# Minibinder against a Flavobacteriaceae PAS domain protein

The binder covered a mostly helical face of the target. A greasy strip of aromatic and aliphatic side chains ran through its middle, with acidic, basic and polar residues around the edges. The target was a PAS domain-containing protein from Flavobacteriaceae, and the binder was a small protein of four helices. Every structure and every binding outcome on this page was computed; nothing was measured.

Target sequence: MKIKQGPLKCWDIYAMHLVEQSKSFKVREDIKALSILKDKYKWNFNIADMLSNKAFDAIVLTSIDREILWVNKGFTKMTGYSTKFALGKQPSFLQGEKTTKASLDTIKTGLQQQSPFTNQIINYKKNGSLYNCELHIYPLKNKADTVTHFIAIEKELRLF

Starting design: SYDGLSEQQIPEVKEEIIALHAEVLSLLAEPVITKKIKKRIERIIKRAKFLLDILVRNTGDPMTREFSAYMNSFSNKQLVKMFIKEFKARMQ

Co-folded model of the target and the binder:
Amino acid sequence: MKIKQGPLKCWDIYAMHLVEQSKSFKVREDIKALSILKDKYKWNFNIADMLSNKAFDAIVLTSIDREILWVNKGFTKMTGYSTKFALGKQPSFLQGEKTTKASLDTIKTGLQQQSPFTNQIINYKKNGSLYNCELHIYPLKNKADTVTHFIAIEKELRLF
Amino acid sequence: SYDGLSEQQIPEVKEEIIALHAEVLSLLAEPVITKKIKKRIERIIKRAKFLLDILVRNTGDPMTREFSAYMNSFSNKQLVKMFIKEFKARMQ
């Protein structure tokens, strides 16, 4: 306030402001899509609470058998794979040479326990470049307390 | 352009302004700021002012109004010079 900013710095600040607004809009779009699925599968969790942390890039929904049933637009942007390509596949198609056994074992154990867990895993984009992915995976239960699906809230981490 | 945009396209307008900002920074980072680079930055500023006007007319965001007014208080050529000077100072 007491120090005037030059117009380029003002654009820096404004661009960050717009980036935050864009993230809020994308979060609302994801909540809308997941609300439709929640009604279909009778899940008993609060979608807005799950997504309001705003620290995610992609969402992947799978069946209990790990078949991809739905992905958000952020998944396509992050990985380069289309929704059509991903549907019906298991997320393991993203793995590659640098994906560690430890990270895969953590996922296997977490899914078997059917409780929320986190993991970091090296995945590969369609163009072949790798990325470190922070996964927050939640079992989704219906009203009968049966786990029917898993949802992965994903964030691309910088490599270094 | 204004003629091709509607209120339903507001998120796309915001994304374009973000992309224009990134392009200006990339151009300012070139080792030599040529006449072509200055002309490109000027066109980007013109486009950004146009898109800001769309947001001012279609949103109630005070920060958009303030930034738009600030940018429009200078000519596009003045802004090119100011961006170059400001960026060089940032790098020293």

In the starting model, binder helix 1 lay along target residues Trp11 to Lys26. Binder helices 2 and 3 closed around Trp11 and Tyr14, and helix 4 covered Pro7 and Leu8. Polar contacts framed this core: binder Glu15 paired with target Lys26, and binder Arg90 with target Asp12. The starting design was the first incumbent, and each later design was compared with whichever incumbent stood at the time.

## Helices 3 and 4 over Pro7, Leu8 and Trp11

Design p.Asp61Glu/p.Phe67Leu/p.Glu86Arg: predicted target affinity versus the incumbent, similar. Asp61, in the loop before helix 3, had hydrogen bonds to target His17 and Gln21; Glu61 kept only a faint contact with Gln21. Leu67 still touched target Cys10, Trp11 and Tyr14, as Phe67 had. Arg86 lost the side-chain bonds to the backbone of target Leu8 and Lys9. The preserved greasy contact at position 67 may have offset the polar losses. The incumbent stayed.

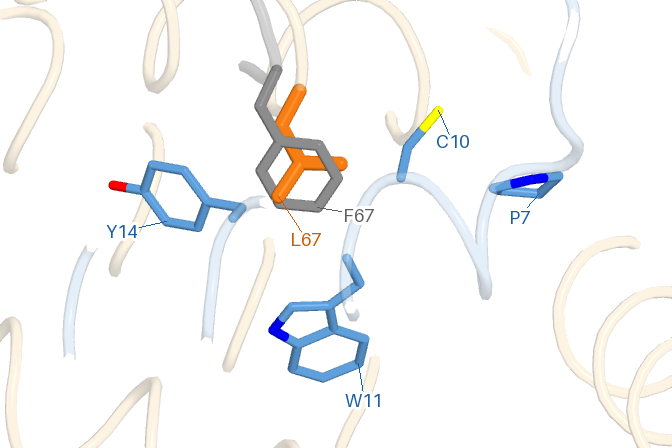
Close-up of p.Phe67Leu, old side chain gray and new one orange, with target Pro7, Cys10, Trp11 and Tyr14 in blue. Each close-up shows one of several predicted models, with close polar atoms joined by dashes; the discussion ignores those that don't recur across predictions.

Versus the incumbent, the p.Ile17Val/p.Met82Tyr/p.Arg90Phe design was probably an equally good binder. On helix 1, Val17 kept target Tyr14 and Leu18 but gave up Trp11, as might be expected of a smaller side chain. On helix 4, Tyr82 held target Pro7 just as Met82 had. Phe90 lost both the Leu8 contact and the salt bridge to target Asp12, so that charge pair was apparently not decisive. The incumbent was kept.

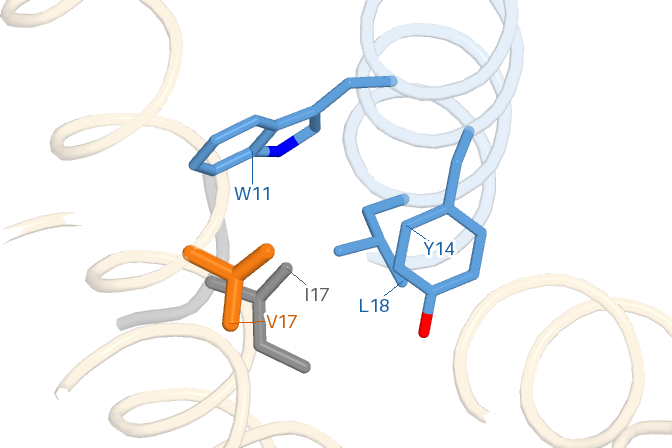
Close-up of p.Ile17Val beside target Trp11, Tyr14 and Leu18.

In comparison to the incumbent, the binder carrying p.Leu20Phe/p.Glu86Arg/p.Phe87Met showed no change in predicted affinity for the target. Phe20, on helix 1, still rested against target Trp11. Arg86 again held Leu8 without the backbone hydrogen bonds, and Met87 lost Phe87's contact with Leu8. Ile17, though unchanged, also lost Trp11 and Tyr14. The edge of helix 4 seemed able to lose contacts without a clear penalty, and the incumbent remained in place.

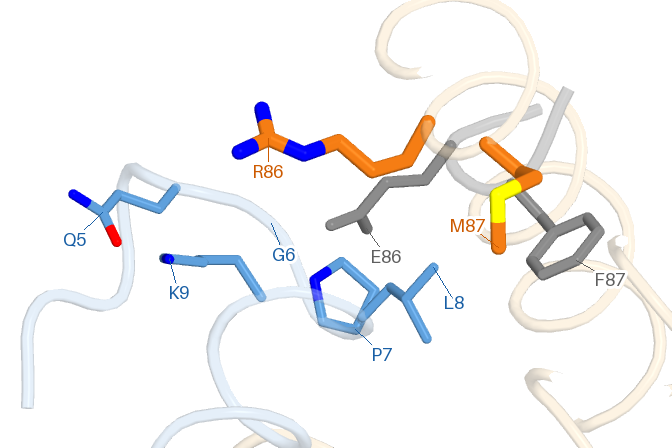
Close-up of p.Glu86Arg and p.Phe87Met near target Gln5, Gly6, Pro7, Leu8 and Lys9.

## The start of helix 1 and the end of helix 4

Entry note: the p.Pro11Phe/p.Ile17Val/p.Lys39Arg design was predicted to bind the target more tightly than the incumbent. Pro11, near the start of helix 1, had touched only target Phe25. Phe11 reached Ser22, Phe25 and Lys26. Val17 again gave up Trp11, and position 39 touched nothing in either form. The broader aromatic contact at position 11 was the likeliest source of the gain, although the three changes were not separated. This design became the incumbent, carrying Phe11, Val17 and Arg39 forward.

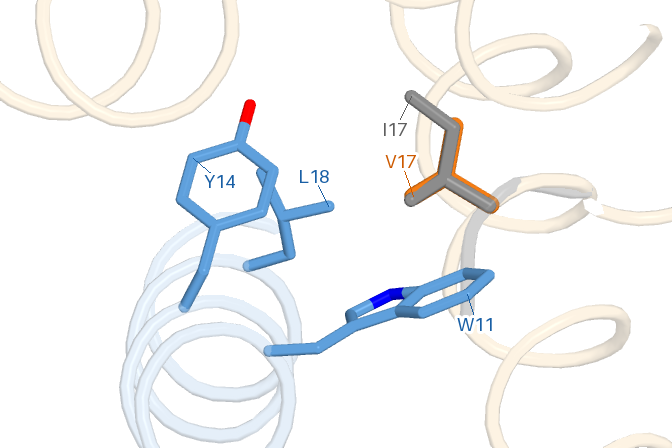
Close-up of p.Ile17Val with target Trp11, Tyr14 and Leu18.

For the p.Phe11Leu/p.Phe83Tyr/p.Arg90Gln design, we expected binding on par with the incumbent's. Leu11 kept target Ser22 and Phe25 but lost Lys26. Tyr83, in the middle of helix 4, held Pro7, Leu8 and Trp11 exactly as Phe83 had, while Gln90 lost both Leu8 and the charge pair with Asp12. Tyrosine is close to phenylalanine in size and also aromatic, which probably explains the unchanged contacts at position 83. The incumbent stood.

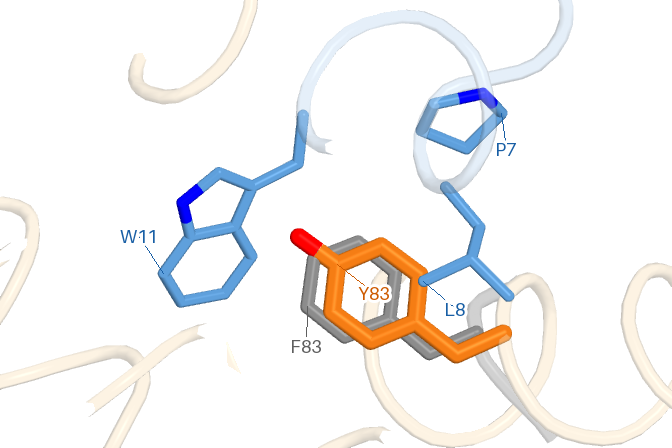
Close-up of p.Phe83Tyr against target Pro7, Leu8 and Trp11.

Design p.Val24Leu/p.Met82Ile/p.Arg90Met: predicted target affinity versus the incumbent, similar. Leu24 kept the helix 1 contact with target Trp11, and Ile82 kept Pro7. Met90 exchanged the salt bridge to Asp12 for greasy contact with Leu8 and Lys9. Each replacement was itself hydrophobic, so the binder probably kept much the same character against this surface. The incumbent was unchanged.

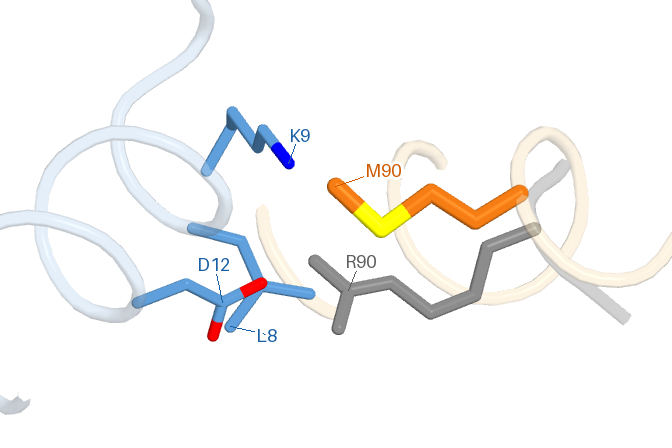
Close-up of p.Arg90Met near target Leu8, Lys9 and Asp12.

## The ground around Phe25

Versus the incumbent, the p.Glu7His/p.Gln8Ala/p.Leu55Phe design was probably the weaker binder. Glu7 had sat close to target Glu29, a like-charge clash that His7 removed, yet His7 made only slight contact with Phe25. Ala8 lost Gln8's contact with Phe25 altogether. On helix 2, Phe55 gained target Leu18. The small alanine probably loosened the hold on Phe25, but the three changes were tested together. The incumbent was retained.

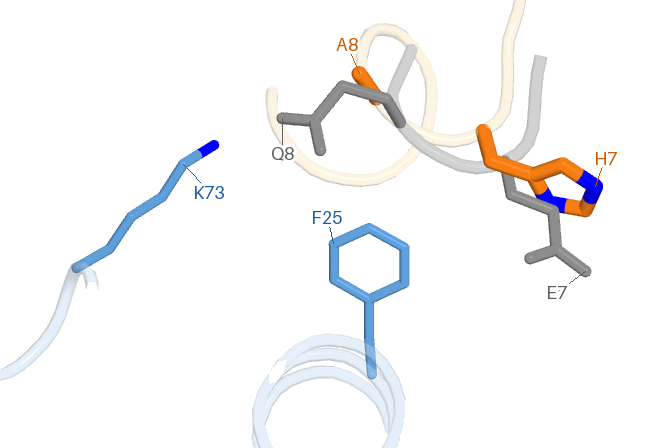
Close-up of p.Glu7His and p.Gln8Ala near target Phe25 and Lys73.

In comparison to the incumbent, the binder carrying p.Glu7Lys/p.Phe11Trp/p.Glu86Lys showed a loss of predicted affinity for the target. Lys7 put a positive charge near target Glu29 but barely met Phe25. Trp11 held Ser22 and Phe25 without Phe11's contact to Lys26. Lys86 kept Leu8 and lost the backbone hydrogen bonds. Tryptophan may have been too bulky to settle as phenylalanine did, though no single change could be blamed. The incumbent held its place.

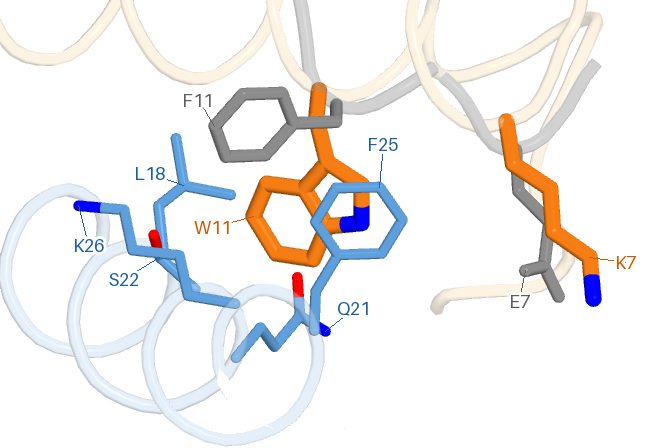
Close-up of p.Phe11Trp and p.Glu7Lys with target Leu18, Gln21, Ser22, Phe25 and Lys26.

Entry note: the p.Phe11Leu/p.Lys14Pro/p.Met82Gln design was predicted to bind the target less tightly than the incumbent. Leu11 kept only Phe25. Pro14 still touched target Leu18 but lost Lys14's hydrogen bond to Gln21, and the neighboring Glu15 lost its bond to Ser22. Gln82 kept Pro7. Proline fits poorly inside a helix, so strain in helix 1 was a plausible cause, though not an isolated one. The incumbent was not replaced.

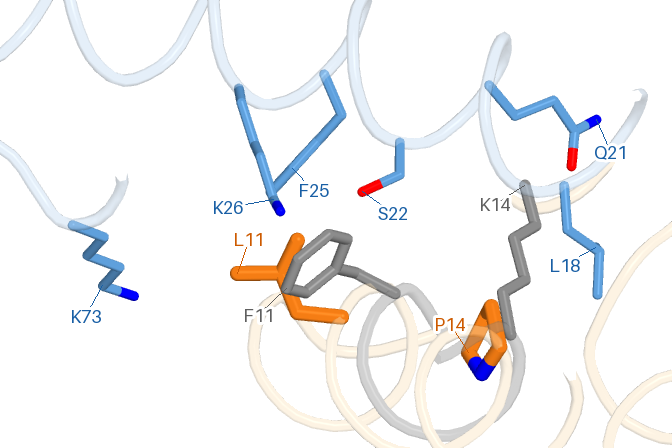
Close-up of p.Phe11Leu and p.Lys14Pro with target Leu18, Gln21, Ser22, Phe25, Lys26 and Lys73.

## Around Trp11 and Tyr14

For the p.Leu20Gln/p.Thr64Pro/p.Glu86Asp design, we expected binding on par with the incumbent's. Gln20 still touched target Trp11 despite its polar end. Pro64, near the start of helix 3, kept contact with Tyr14 but lost Thr64's hydrogen bond to it. Asp86 kept Leu8 and the bond to the backbone of Lys9, losing Gly6 and the bond to Leu8. Asp86 kept the acidic group, which may be why part of the polar contact survived. The incumbent stayed.

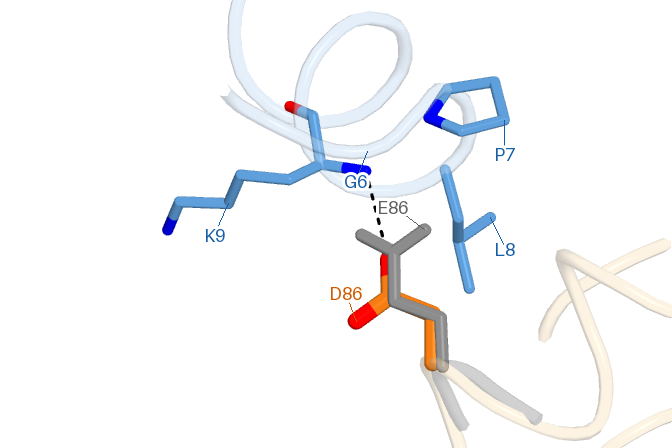
Close-up of p.Glu86Asp near target Gly6, Pro7, Leu8 and Lys9.

Design p.Phe11Leu/p.Val17Ile/p.Ala48Val: predicted target affinity versus the incumbent, similar. Leu11 again kept Ser22 and Phe25 without Lys26. Ile17 held Leu18 but not Tyr14, and Val48, on helix 2, kept Ala48's contact with Trp11. Met71 lost Trp11, while Glu15 gained a salt bridge with target Lys26. That new charge pair may have balanced the smaller losses. The incumbent carried on.

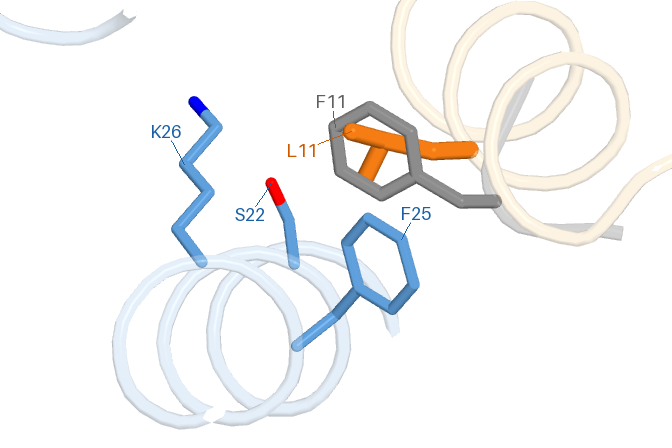
Close-up of p.Phe11Leu beside target Ser22, Phe25 and Lys26.

Versus the incumbent, the p.Glu15His/p.Ala48Met/p.Phe83Ile design was probably the weaker binder. His15 lost Glu15's hydrogen bond to target Ser22 and made no steady contact. Met48 stayed on Trp11, but Leu20 and Met71 both came off it. Ile83 still touched Pro7, Leu8 and Trp11. Removing an acidic side chain from the neighborhood of target Lys26 may have contributed, but the larger Met48 and the lost ring at position 83 were not ruled out. The incumbent remained.

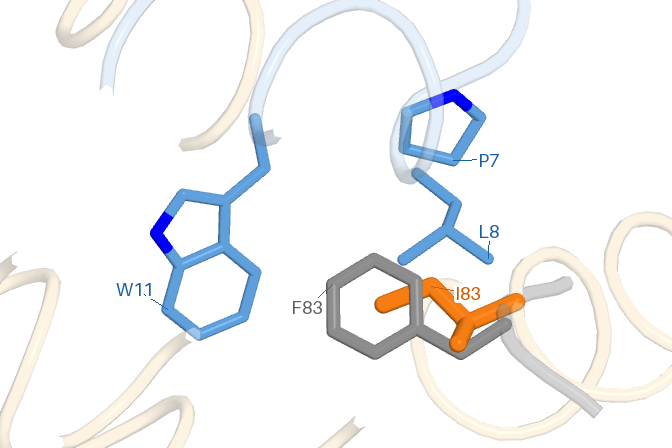
Close-up of p.Phe83Ile against target Pro7, Leu8 and Trp11.

## Helix 1 beside Leu18, Ser22 and Phe25

In comparison to the incumbent, the binder carrying p.Ser6Thr/p.Phe11His/p.Lys14Thr showed a gain in predicted affinity for the target. His11 met the same three target residues as Phe11: Ser22, Phe25 and Lys26. Thr14 kept Leu18 but lost the hydrogen bond to Gln21, and position 6, in the loop before helix 1, made no steady contact. Val17 and Met63 also lost Tyr14. A more polar ring may have suited the mixed surface around Ser22, but the contacts alone did not explain the gain. This design became the incumbent, with Thr6, His11 and Thr14 carried forward.

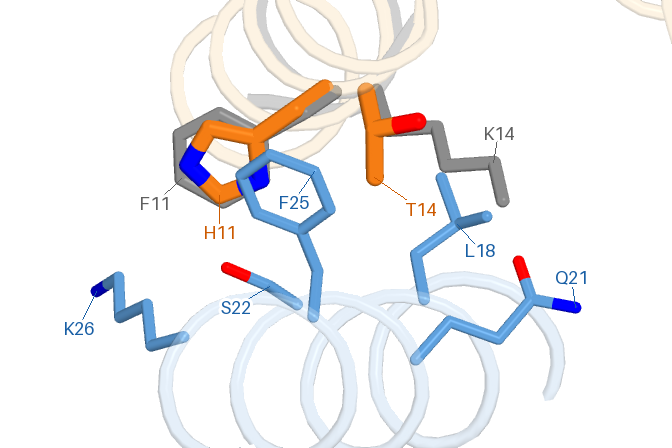
Close-up of p.Phe11His and p.Lys14Thr with target Leu18, Gln21, Ser22, Phe25 and Lys26.

Entry note: the p.His11Leu/p.Thr14Ile/p.His21Arg design was predicted to bind the target less tightly than the incumbent. Leu11 lost Lys26, and Gln8 lost Phe25. Ile14 kept Leu18. Arg21 formed a salt bridge with target Asp12 in place of His21's hydrogen bond, but gave up Ala15. Thinner contact around Phe25 was the likeliest clue, and the added charge pair evidently did not make up the difference. The incumbent was kept.

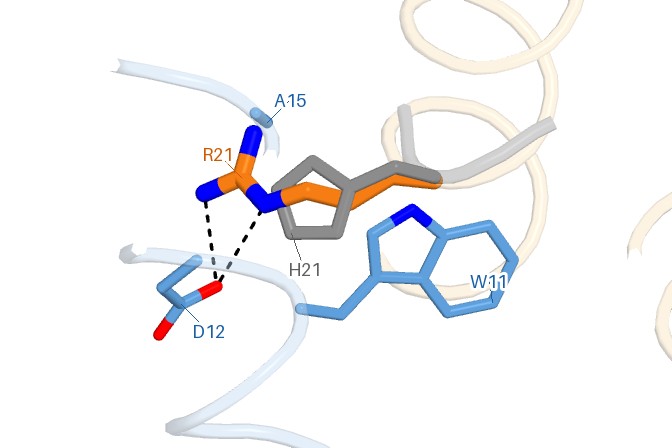
Close-up of p.His21Arg near target Trp11, Asp12 and Ala15.

For the p.Gln8Leu/p.His11Phe/p.Ser26Asp design, we expected binding weaker than the incumbent's. Phe11 made the same contacts as His11, with Ser22, Phe25 and Lys26. Leu8, by contrast, kept only a trace of Gln8's contact with Phe25. Position 26, further along helix 1, touched nothing steadily before or after. The weakened contact at position 8 was a reasonable suspect, although the loss of the polar ring at position 11 could also have mattered. The incumbent was unchanged.

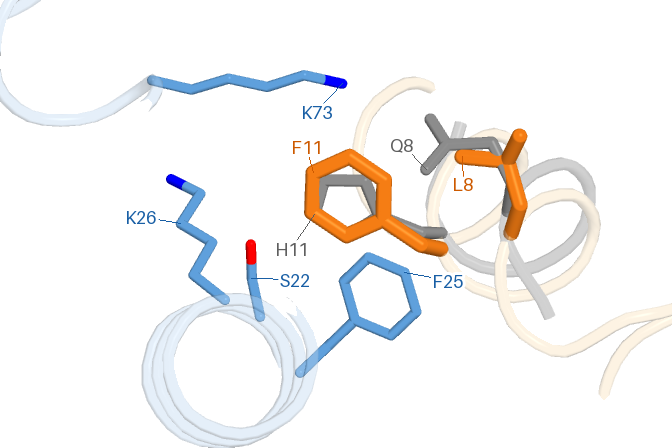
Close-up of p.His11Phe and p.Gln8Leu near target Ser22, Phe25, Lys26 and Lys73.

## Helix 3 and the loop before it

Design p.Glu66Ala/p.Tyr70Phe/p.Phe83Tyr: predicted target affinity versus the incumbent, similar. Ala66 lost a marginal contact with target Met1. Phe70 kept Pro7 and Cys10 but could no longer make Tyr70's side-chain hydrogen bond to the backbone of Gln5. Tyr83 held the same three target residues as Phe83. The retained aromatic contacts at positions 70 and 83 probably mattered more than the missing hydroxyl. The incumbent stayed.

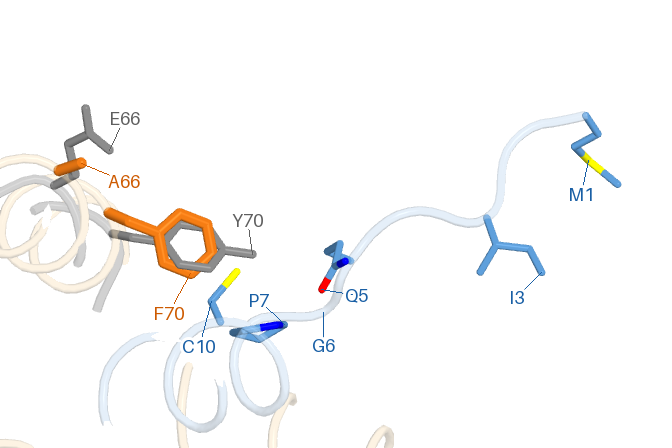
Close-up of p.Tyr70Phe and p.Glu66Ala near target Met1, Ile3, Gln5, Gly6, Pro7 and Cys10.

Versus the incumbent, the p.Leu55Ile/p.Asp61Ser/p.Tyr70Phe design was probably an equally good binder. Ile55 made the same marginal contact with target Tyr14 as Leu55. Ser61 lost everything Asp61 had offered to His17 and Gln21. Phe70 again lost the bond to Gln5 but added Ile3 to its contacts with Pro7 and Cys10. That extra greasy contact may have helped to cover the polar losses. The incumbent was not displaced.

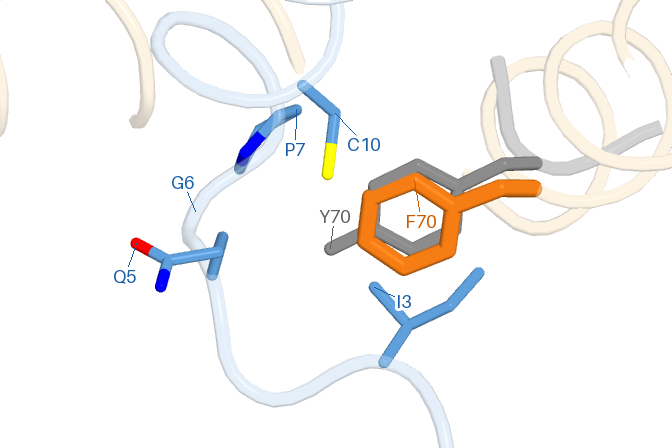
Close-up of p.Tyr70Phe near target Ile3, Gln5, Gly6, Pro7 and Cys10.

## The resulting binder

The overall best was the design that introduced Thr6, His11 and Thr14, on top of the earlier Val17 and Arg39. Its predicted affinity was far higher than the starting design's, and its modelled interface was confident.

Final design: SYDGLTEQQIHEVTEEVIALHAEVLSLLAEPVITKKIKRRIERIIKRAKFLLDILVRNTGDPMTREFSAYMNSFSNKQLVKMFIKEFKARMQ

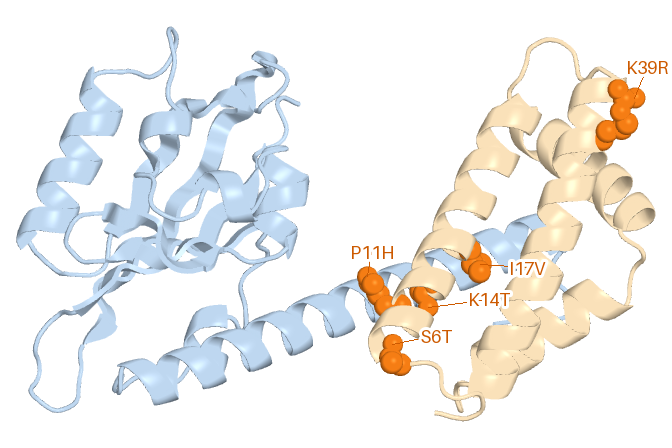
The whole final complex, target pale blue and binder pale orange, with the side chains that differ from the start as orange spheres.

## What this target wants from a binder

The predictions favored a greasy core with a carefully matched first helix. Around target Pro7, Leu8, Trp11 and Tyr14, binder positions 20, 24, 67, 82 and 83 carried much of the contact. Hydrophobic side chains served well there, and position 83 accepted tyrosine as readily as phenylalanine. Isoleucine at 83 appeared only in a weaker group.

Position 11 needed reach toward Ser22, Phe25 and Lys26. Both predicted gains placed an aromatic ring there, first phenylalanine and then histidine, but always alongside other changes. Leucine held level in two designs and fell behind in two others; tryptophan appeared only in a weaker one. At position 14, threonine came with a gain, whereas proline and isoleucine came with losses. At position 17, valine and isoleucine both seemed acceptable.

Glu7, Gln8 and Glu15 were best left alone on this evidence, since every design that altered them was predicted to be weaker, though never by a single change.

Several polar contacts looked optional. Asp61, Tyr70 and Arg90 each lost hydrogen bonds or a salt bridge without a clear predicted penalty, and Glu86 did so in all but one mixed design. The predictions favored avoiding proline within helix 1, keeping contact with Phe25, and not counting on a new charge pair to repair a poorer fit elsewhere.